Designing a nanobody against a plasmid stabilization protein

The target is a plasmid stabilization system protein from Methanomicrobiales, or possibly one domain of it. Its site combines an acidic loop, a largely hydrophobic patch of strands and neighboring helix residues.

Target sequence: MTFAVLFRQSAADFLHSLPEKSQRIITAKLAILRIDPYPGSGGDKERLNTDDTEVFRLHIGRTFTAIYLIHTDRNRVEITHLMTIEQAHKRYGRL

Starting nanobody: QVQLVESGGALVQPGGSLRLSCAASGFYIEFVEMRWYRQAPGKEREWVATISDDGRSTAYEDSVKGRFTISRDDARNTVYLQMNSLKPEDTAVYYCAKKKNLPRSPGIVLSWGQGTQVTVSS

Here is the predicted structure of the unmutated complex.
Amino acid sequence: MTFAVLFRQSAADFLHSLPEKSQRIITAKLAILRIDPYPGSGGDKERLNTDDTEVFRLHIGRTFTAIYLIHTDRNRVEITHLMTIEQAHKRYGRL
Amino acid sequence: QVQLVESGGALVQPGGSLRLSCAASGFYIEFVEMRWYRQAPGKEREWVATISDDGRSTAYEDSVKGRFTISRDDARNTVYLQMNSLKPEDTAVYYCAKKKNLPRSPGIVLSWGQGTQVTVSS
Repeated sequence: MTFAVLFRQSAADFLHSLPEKSQRIITAKLAILRIDPYPGSGGDKERLNTDDTEVFRLHIGRTFTAIYLIHTDRNRVEITHLMTIEQAHKRYGRL
Repeated sequence: QVQLVESGGALVQPGGSLRLSCAASGFYIEFVEMRWYRQAPGKEREWVATISDDGRSTAYEDSVKGRFTISRDDARNTVYLQMNSLKPEDTAVYYCAKKKNLPRSPGIVLSWGQGTQVTVSS
């Protein structure tokens, strides 16, 4: 089963603001989510510590993090945010 | 644990304005639908306003449309209700609510705050 990967506007804007090489790296890594968006033992995908809403992160190299939701009923992954790893720690470390 | 703490309720004269705040903890508001409700004495709790999980869509009950504005500040994890042109009919306890993600539930289930009293009286 494959998942469609969709972007919130702000995530798309962030992606398109980056140099072409970074865009290709991020896009290639996000393609993994089409096949398997769930965390495994390997570690670059992780569920954030949230309430009843399942929110996930994917580390992309040493620099970027994608924050995403999985809509299982529609086989969709929604990329809510793209940001640096530092920004993600600052914003989501309060859980 | 989810907590919602409303503030900003006060006694105001008709035609006045108030801004209510709802400070959220235990979850991030940018991933969930948030709502305001109100309950006047002797009445059922009624829906007032909704803001979508991505913050791009809002909806309002007819009697408040054009006077009330729901908004949010994701960085402060806070939802707001700006209330203008207040009328005595707006007198109520106002509640912030978070929509629960319960995919097996047939209906909408909400987490509630404690409420803040708004009184519009001359």

Numbering runs sequentially along each chain, without an antibody scheme. On the target, the loop carries Asp51 and Asp52, the strands present Ile67, Leu69, Thr80 and His81, and Arg8, Arg91 and Tyr92 also line the site. All structures and outcomes here are computed predictions, with no affinity measurements behind them. Each candidate carries one or more mutations of the template, the best nanobody so far, and is compared with it.

1. What happens with leucine in place of Tyr28 in CDR1 and threonine in place of Lys100 in CDR3? The modelled interface deteriorates sharply. Tyr28 lies against the target's Thr50, Tyr92 and Leu95 and hydrogen-bonds to the backbone of that tyrosine, whereas Lys100 only grazes target Asp52. The candidate cannot be placed reliably on the target. Losing the ring and its hydroxyl is the likelier cause, although the two mutations are not separated.

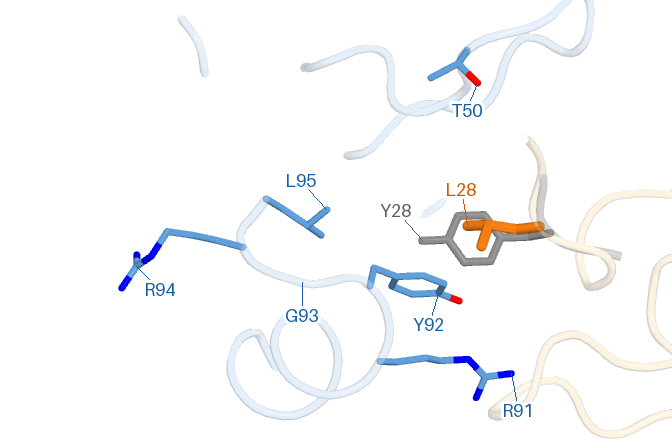
Leucine in place of Tyr28 near target Thr50, Tyr92 and Leu95, with the old side chain gray, the new one orange and target residues blue. In every panel, a dashed line is a polar contact in that particular model; the description keeps to bonds found in a majority of the models.

2. How does CDR2 respond to asparagine in place of Asp53 and glycine in place of Asp54? This candidate is far less likely to bind, by the model. In the template, Asp53 forms a salt bridge with target Arg8 despite sitting near the like-charged target Glu78, and Asp54 rests against the same arginine. No dependable binding mode emerges after the change, perhaps because negative charge beside Arg8 is worth more than relief from Glu78.

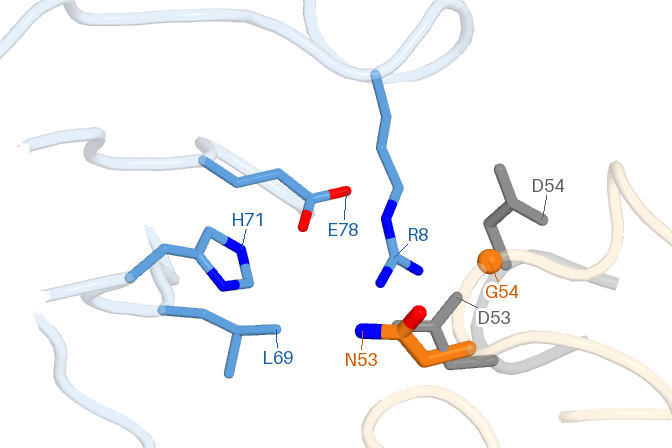
Asparagine and glycine in place of Asp53 and Asp54, with target Arg8, Leu69, His71 and Glu78.

3. What follows from arginine in place of both Lys100 and Val109 in CDR3? The pair is predicted to strengthen binding. Where lysine hardly reaches target Asp52, Arg100 forms a salt bridge, an interaction well suited to its long side chain and broad guanidinium group. Position 109 has no persistent target contact before or after. The bridge is a plausible explanation, though Arg109 may contribute indirectly. Both mutations enter the template.

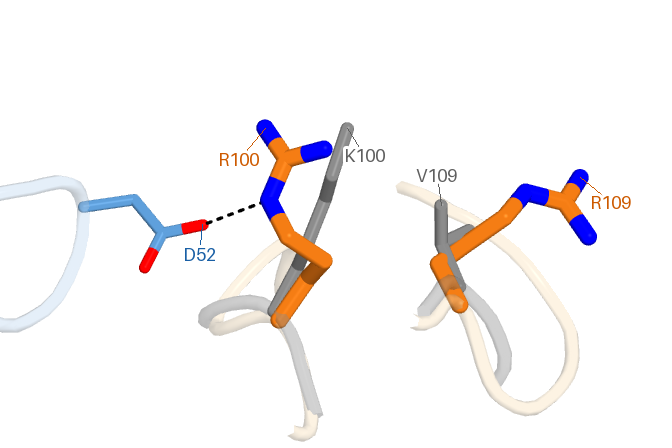
Arginines in place of Lys100 and Val109, with target Asp52.

4. What does valine in place of Glu30 do in CDR1? It is predicted to destabilize the complex severely. Glu30 forms a salt bridge with target Arg91, hydrogen-bonds to target Tyr92 and leans on target His81, while its backbone bonds to target Arg8. With valine, the nanobody's placement becomes uncertain. A short hydrocarbon can supply neither the charge nor the side-chain hydrogen bonding, which probably accounts for the loss.

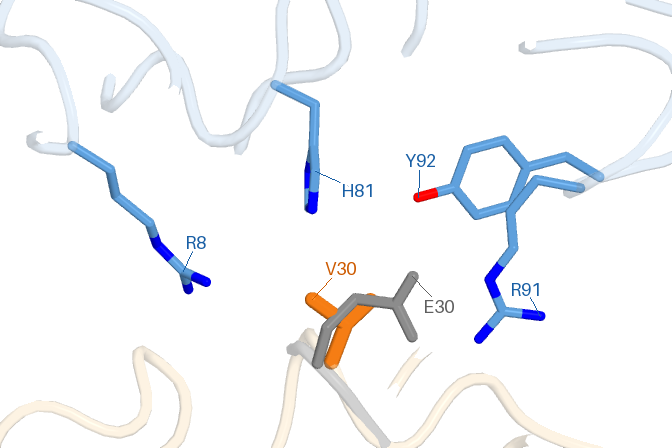
Valine in place of Glu30, laid onto the template's pose, with target Arg8, His81, Arg91 and Tyr92.

5. How does a candidate fare with valine in place of both Tyr28 and Arg100? By the model, it is much less likely to bind. In this template Tyr28 rests on target Tyr92 and Arg100 pairs with target Asp52. Valine offers little reach and no charge, and no convincing arrangement of the complex remains. Either mutation, or both, could be responsible.

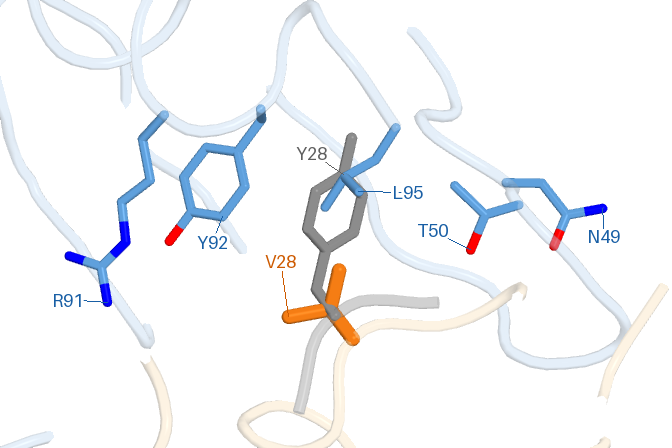
Valine in place of Tyr28, with target Asn49, Thr50, Tyr92 and Leu95.

6. What is the effect of histidine in place of Arg100? The mutation is predicted to weaken binding. His100 touches target Asp52 and hydrogen-bonds to it, but the salt bridge is gone. The nanobody's adjacent Asn101 also loses its packing and hydrogen bonds with that aspartate. Being shorter and mostly uncharged, histidine seems an incomplete substitute beside the acidic loop.

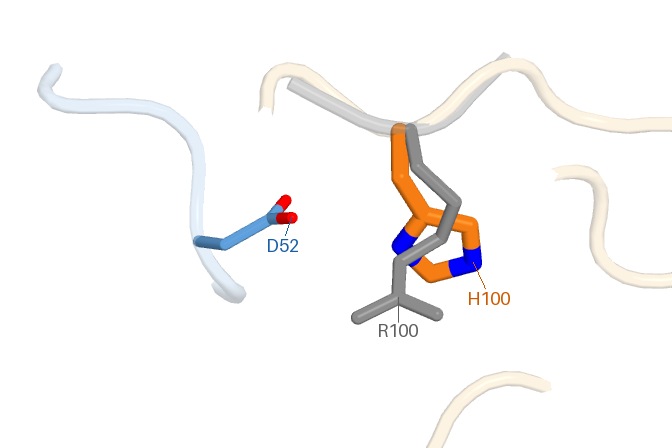
Histidine in place of Arg100, beside target Asp52.

7. What comes of histidine in place of Tyr28, together with phenylalanine in place of Leu110 in CDR3? The modelled interface improves. His28 keeps the contact with target Tyr92 and adds target Leu95, which the tyrosine touches in the starting design but not in this template. Neither residue at position 110 engages the target steadily. The smaller ring may settle better here, but an indirect effect of Phe110 cannot be excluded. Both mutations are carried forward.

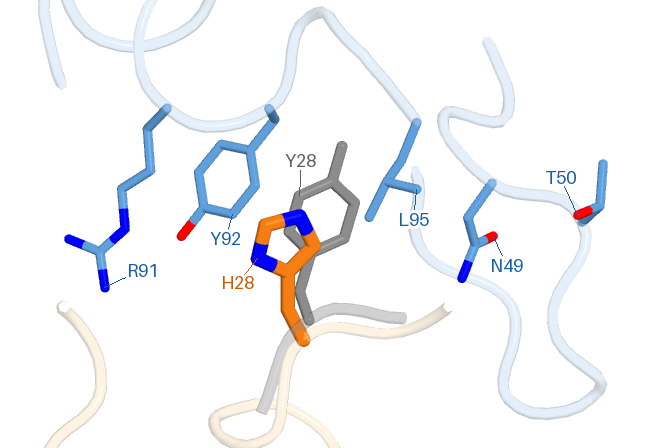
Histidine in place of Tyr28, with target Asn49, Thr50, Tyr92 and Leu95.

8. What changes with tryptophan in place of His28? This mutation is predicted to stabilize the complex. Trp28 stays against target Tyr92 and gives up target Leu95, reaching instead to the target's Leu48, Asn49 and Val55. Its broad indole appears to span the space between loop and helix, covering more nonpolar surface. As the only mutation, it can be credited with the gain, and it joins the template.

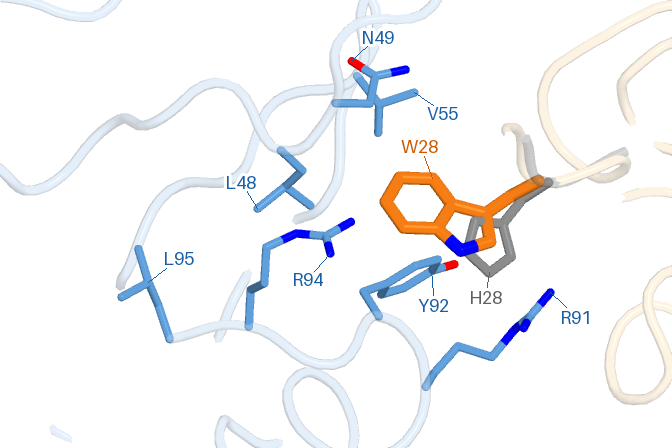
Tryptophan in place of His28, with target Leu48, Asn49, Val55, Tyr92 and Leu95.

9. How does valine in place of Phe31 affect CDR1? Predicted binding weakens greatly. Phe31 sits among the target's Val55, Ile67, Leu69, Thr80, His81 and Tyr92, and without it the model settles on no trustworthy pose. Valine is also hydrophobic, so the result suggests that this patch needs the size and shape of the ring as well.

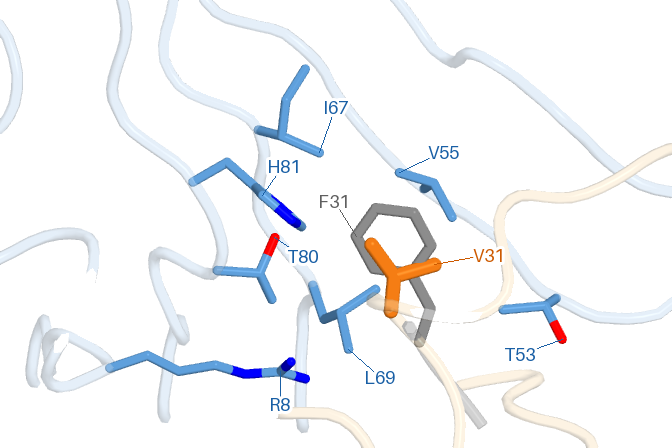
Valine in place of Phe31, with target Val55, Ile67, Leu69, Thr80 and His81.

10. What results from glutamine in place of Asp54? The modelled interface deteriorates markedly. Gln54 lies against target Arg8 just as aspartate does, so the contacts alone do not explain the drop. One possibility is that the negative charge attracts the arginine even without a direct salt bridge.

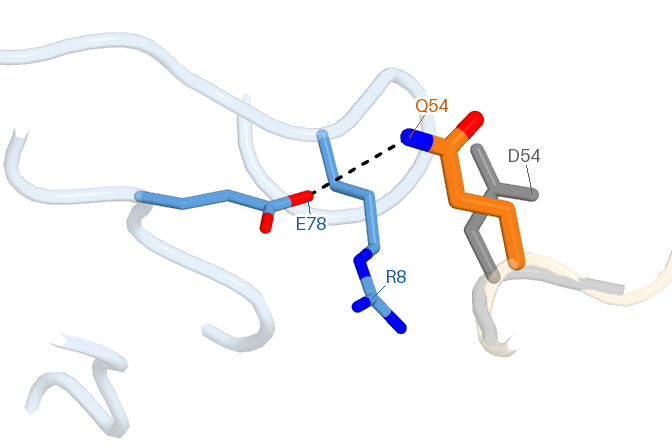
Glutamine in place of Asp54, with target Arg8 and Glu78.

11. Where does asparagine in place of Phe27, in CDR1, lead? The candidate is far less likely to bind, by the model. Phe27 rests against target Asp51, whereas Asn27 touches target Asn49 and hydrogen-bonds to the backbone of target Asp51 and Thr53. The nanobody's Val2 gains contact with target Asp52, and its Glu30 adds interactions with target His81 and Tyr92. Its Arg72 also moves clear of the like-charged target Arg8. However, its Asp54 leaves that arginine, and its Lys98 loses the salt bridge to target Asp51. The interface apparently shifts, and the gains fail to repay the losses.

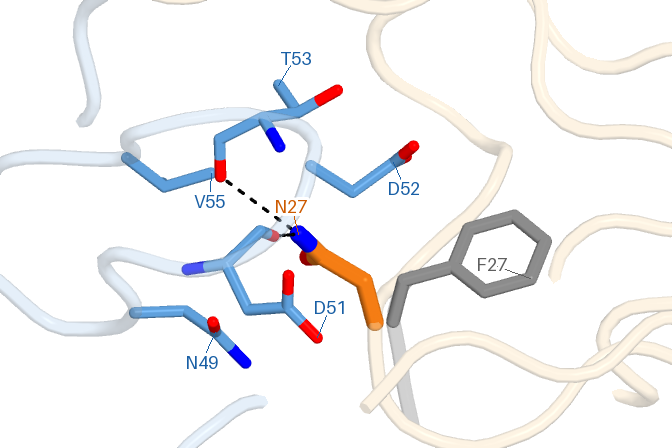
Asparagine in place of Phe27, with target Asn49, Asp51, Asp52 and Thr53.

12. What about tyrosine in place of Asp54 with lysine in place of Arg100? Together they are predicted to destabilize the complex greatly. The template holds Asp54 against target Arg8 and Arg100 in a salt bridge with target Asp52, while the candidate has no well-defined position. A bulky neutral ring may suit the target's arginine poorly, and lysine, though positive, scarcely reaches Asp52 in the starting design. Their shares in the loss are unknown.

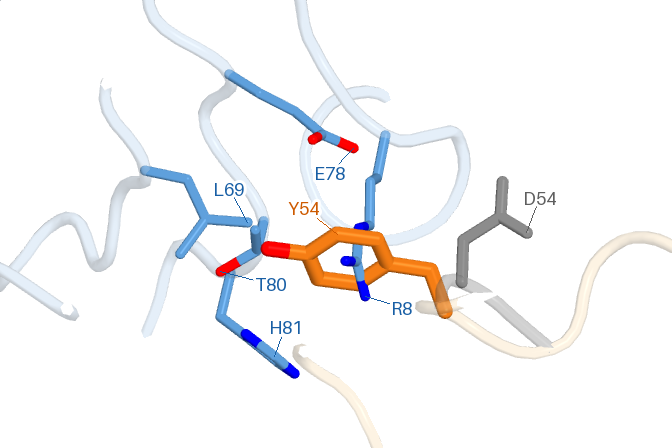
Tyrosine in place of Asp54, laid onto the template's pose, with target Arg8, Leu69, Glu78 and His81.

13. How does serine in place of Arg100 compare? It is predicted to weaken binding substantially. Ser100 still touches target Asp52 but cannot form a salt bridge. The nanobody's Lys98 gains a hydrogen bond to target Thr53, and its Asn101 pairs backbone to backbone with target Asp52 and Glu54. Meanwhile, in CDR1, Phe27 loses target Asp51, and Trp28 loses target Asn49 and Val55. Arginine may therefore help hold the acidic loop in a position that also suits CDR1.

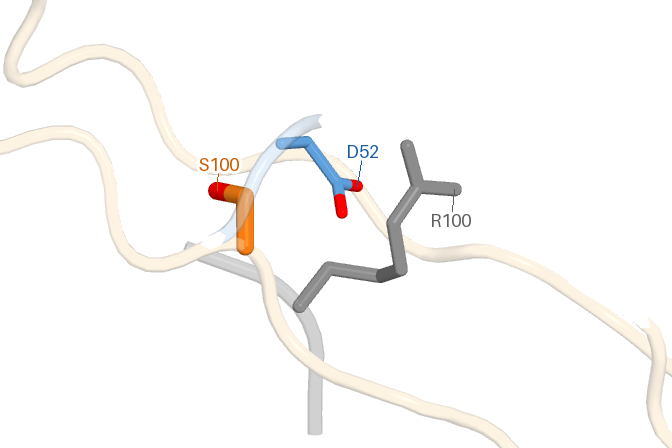
Serine in place of Arg100, beside target Asp52.

14. What happens with phenylalanine in place of Trp28 and serine in place of Arg56 in CDR2? The modelled interface deteriorates steeply. Phe28 meets target Tyr92 and Leu95 but misses the target's Leu48, Asn49 and Val55. Arg56 only brushes target Gln9, and serine makes no lasting contact. The nanobody's Glu30 gains a hydrogen bond to target His81 and packing against target Tyr92, without rescuing the candidate. The smaller ring's lost reach is a likely cause, though Ser56 may also matter.

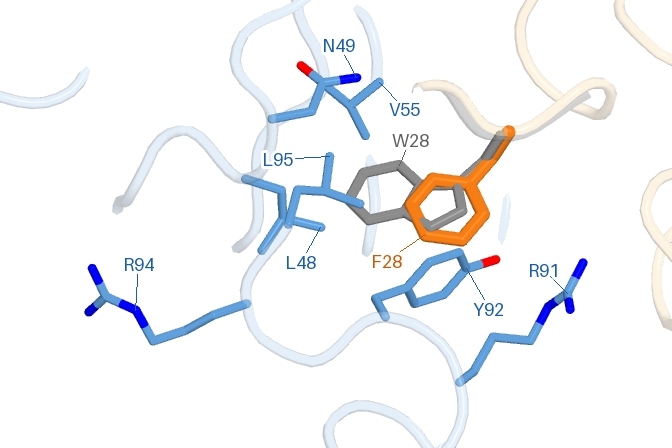
Phenylalanine in place of Trp28, with target Leu48, Asn49, Val55, Tyr92 and Leu95.

15. What do leucine in place of Asp54 and tyrosine in place of Leu102, in CDR3, bring? Binding becomes much less likely, by the model. Leu54 remains against target Arg8, and position 102 skims target Asp52 with either side chain. The backbone of the nanobody's Glu30, however, loses its hydrogen bond to Arg8. Replacing the neighboring acid with a hydrocarbon may unsettle that arginine, although Tyr102 is not tested alone.

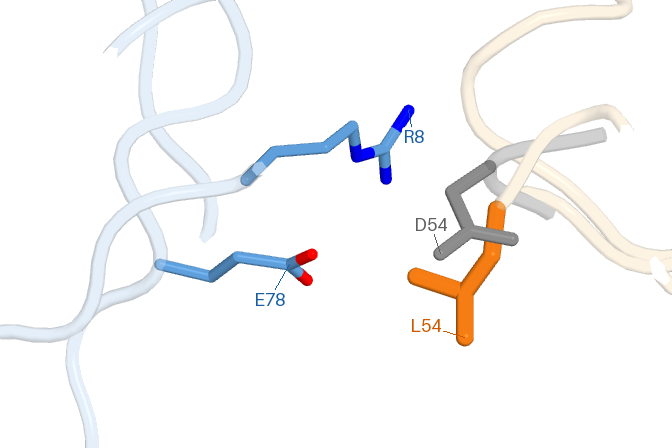
Leucine in place of Asp54, with target Arg8 and Glu78.

16. What is the result of glutamate in place of Asp53 and serine in place of Asn101 in CDR3? The pair is predicted to weaken binding sharply. In this template Asp53 bonds to target Arg8 through its backbone. Glu53 keeps that bond and is no longer close to target Glu78. Ser101 retains packing and its own backbone's hydrogen bond to target Asp52, but lacks the bond that asparagine's side chain makes to that residue's backbone. Serine may be too short, though this modest change explains so large a drop only in part.

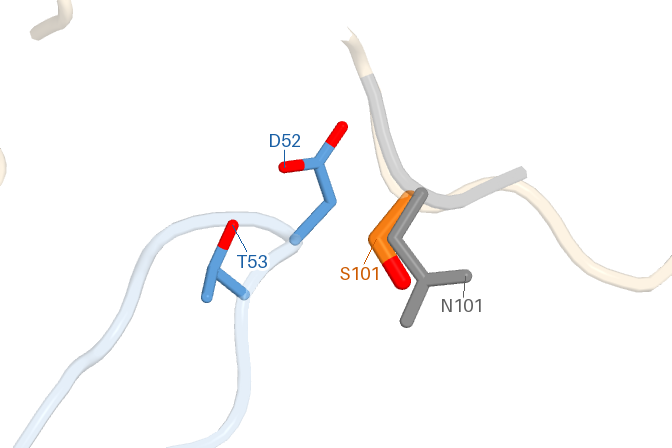
Serine in place of Asn101, with target Asp52 and Thr53.

17. How does asparagine in place of Phe31 combine with serine in place of Asn101? The combination is predicted to destabilize the complex severely. Phe31 covers the patch around target Ile67 and Leu69, and Asn101 hydrogen-bonds to target Asp52. With both replaced, no reliable bound arrangement appears. A small polar amide is probably a poor match for the hydrophobic patch, and serine may add to the cost.

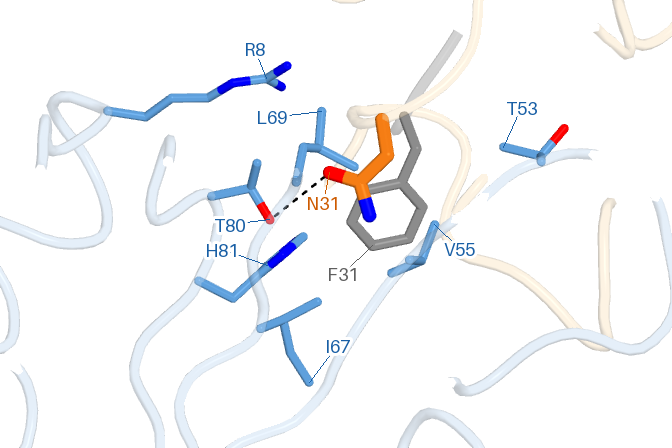
Asparagine in place of Phe31, with target Val55, Ile67, Leu69, Thr80 and His81.

The best design overall is candidate 8, which by the model is far more likely to bind than the starting nanobody. It carries tryptophan in place of Tyr28, arginine in place of Lys100 and Val109, and phenylalanine in place of Leu110.

Final sequence: QVQLVESGGALVQPGGSLRLSCAASGFWIEFVEMRWYRQAPGKEREWVATISDDGRSTAYEDSVKGRFTISRDDARNTVYLQMNSLKPEDTAVYYCAKKRNLPRSPGIRFSWGQGTQVTVSS

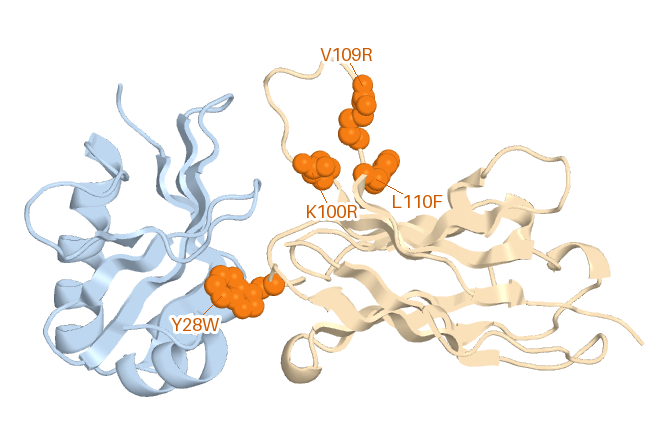
The whole final complex, with the target pale blue, the nanobody pale orange and the side chains that differ from the start as orange spheres.

Against this target, the predictions favor an aromatic CDR1: Phe31 on the hydrophobic strands, Trp28 reaching from target Tyr92 to target Leu48 and Val55, and Phe27 against target Asp51. Around these rings they favor complementary charge. The binder's Glu30 pairs with target Arg91, and its aspartates at 53 and 54 sit beside target Arg8, with the evidence clearer for 54. Facing the target's Asp51 and Asp52, CDR3 supplies positive charge through Lys98, which is never varied, and Arg100, with hydrogen bonding from Asn101. The binder's Arg109 and Phe110 make no steady contact, and their own value is unresolved.

The predictions disfavor small aliphatic or amide side chains in place of the CDR1 rings, neutral residues at binder positions 30 and 54, and shorter replacements for Arg100. They also give little reason to trade established packing or a salt bridge for new hydrogen bonds.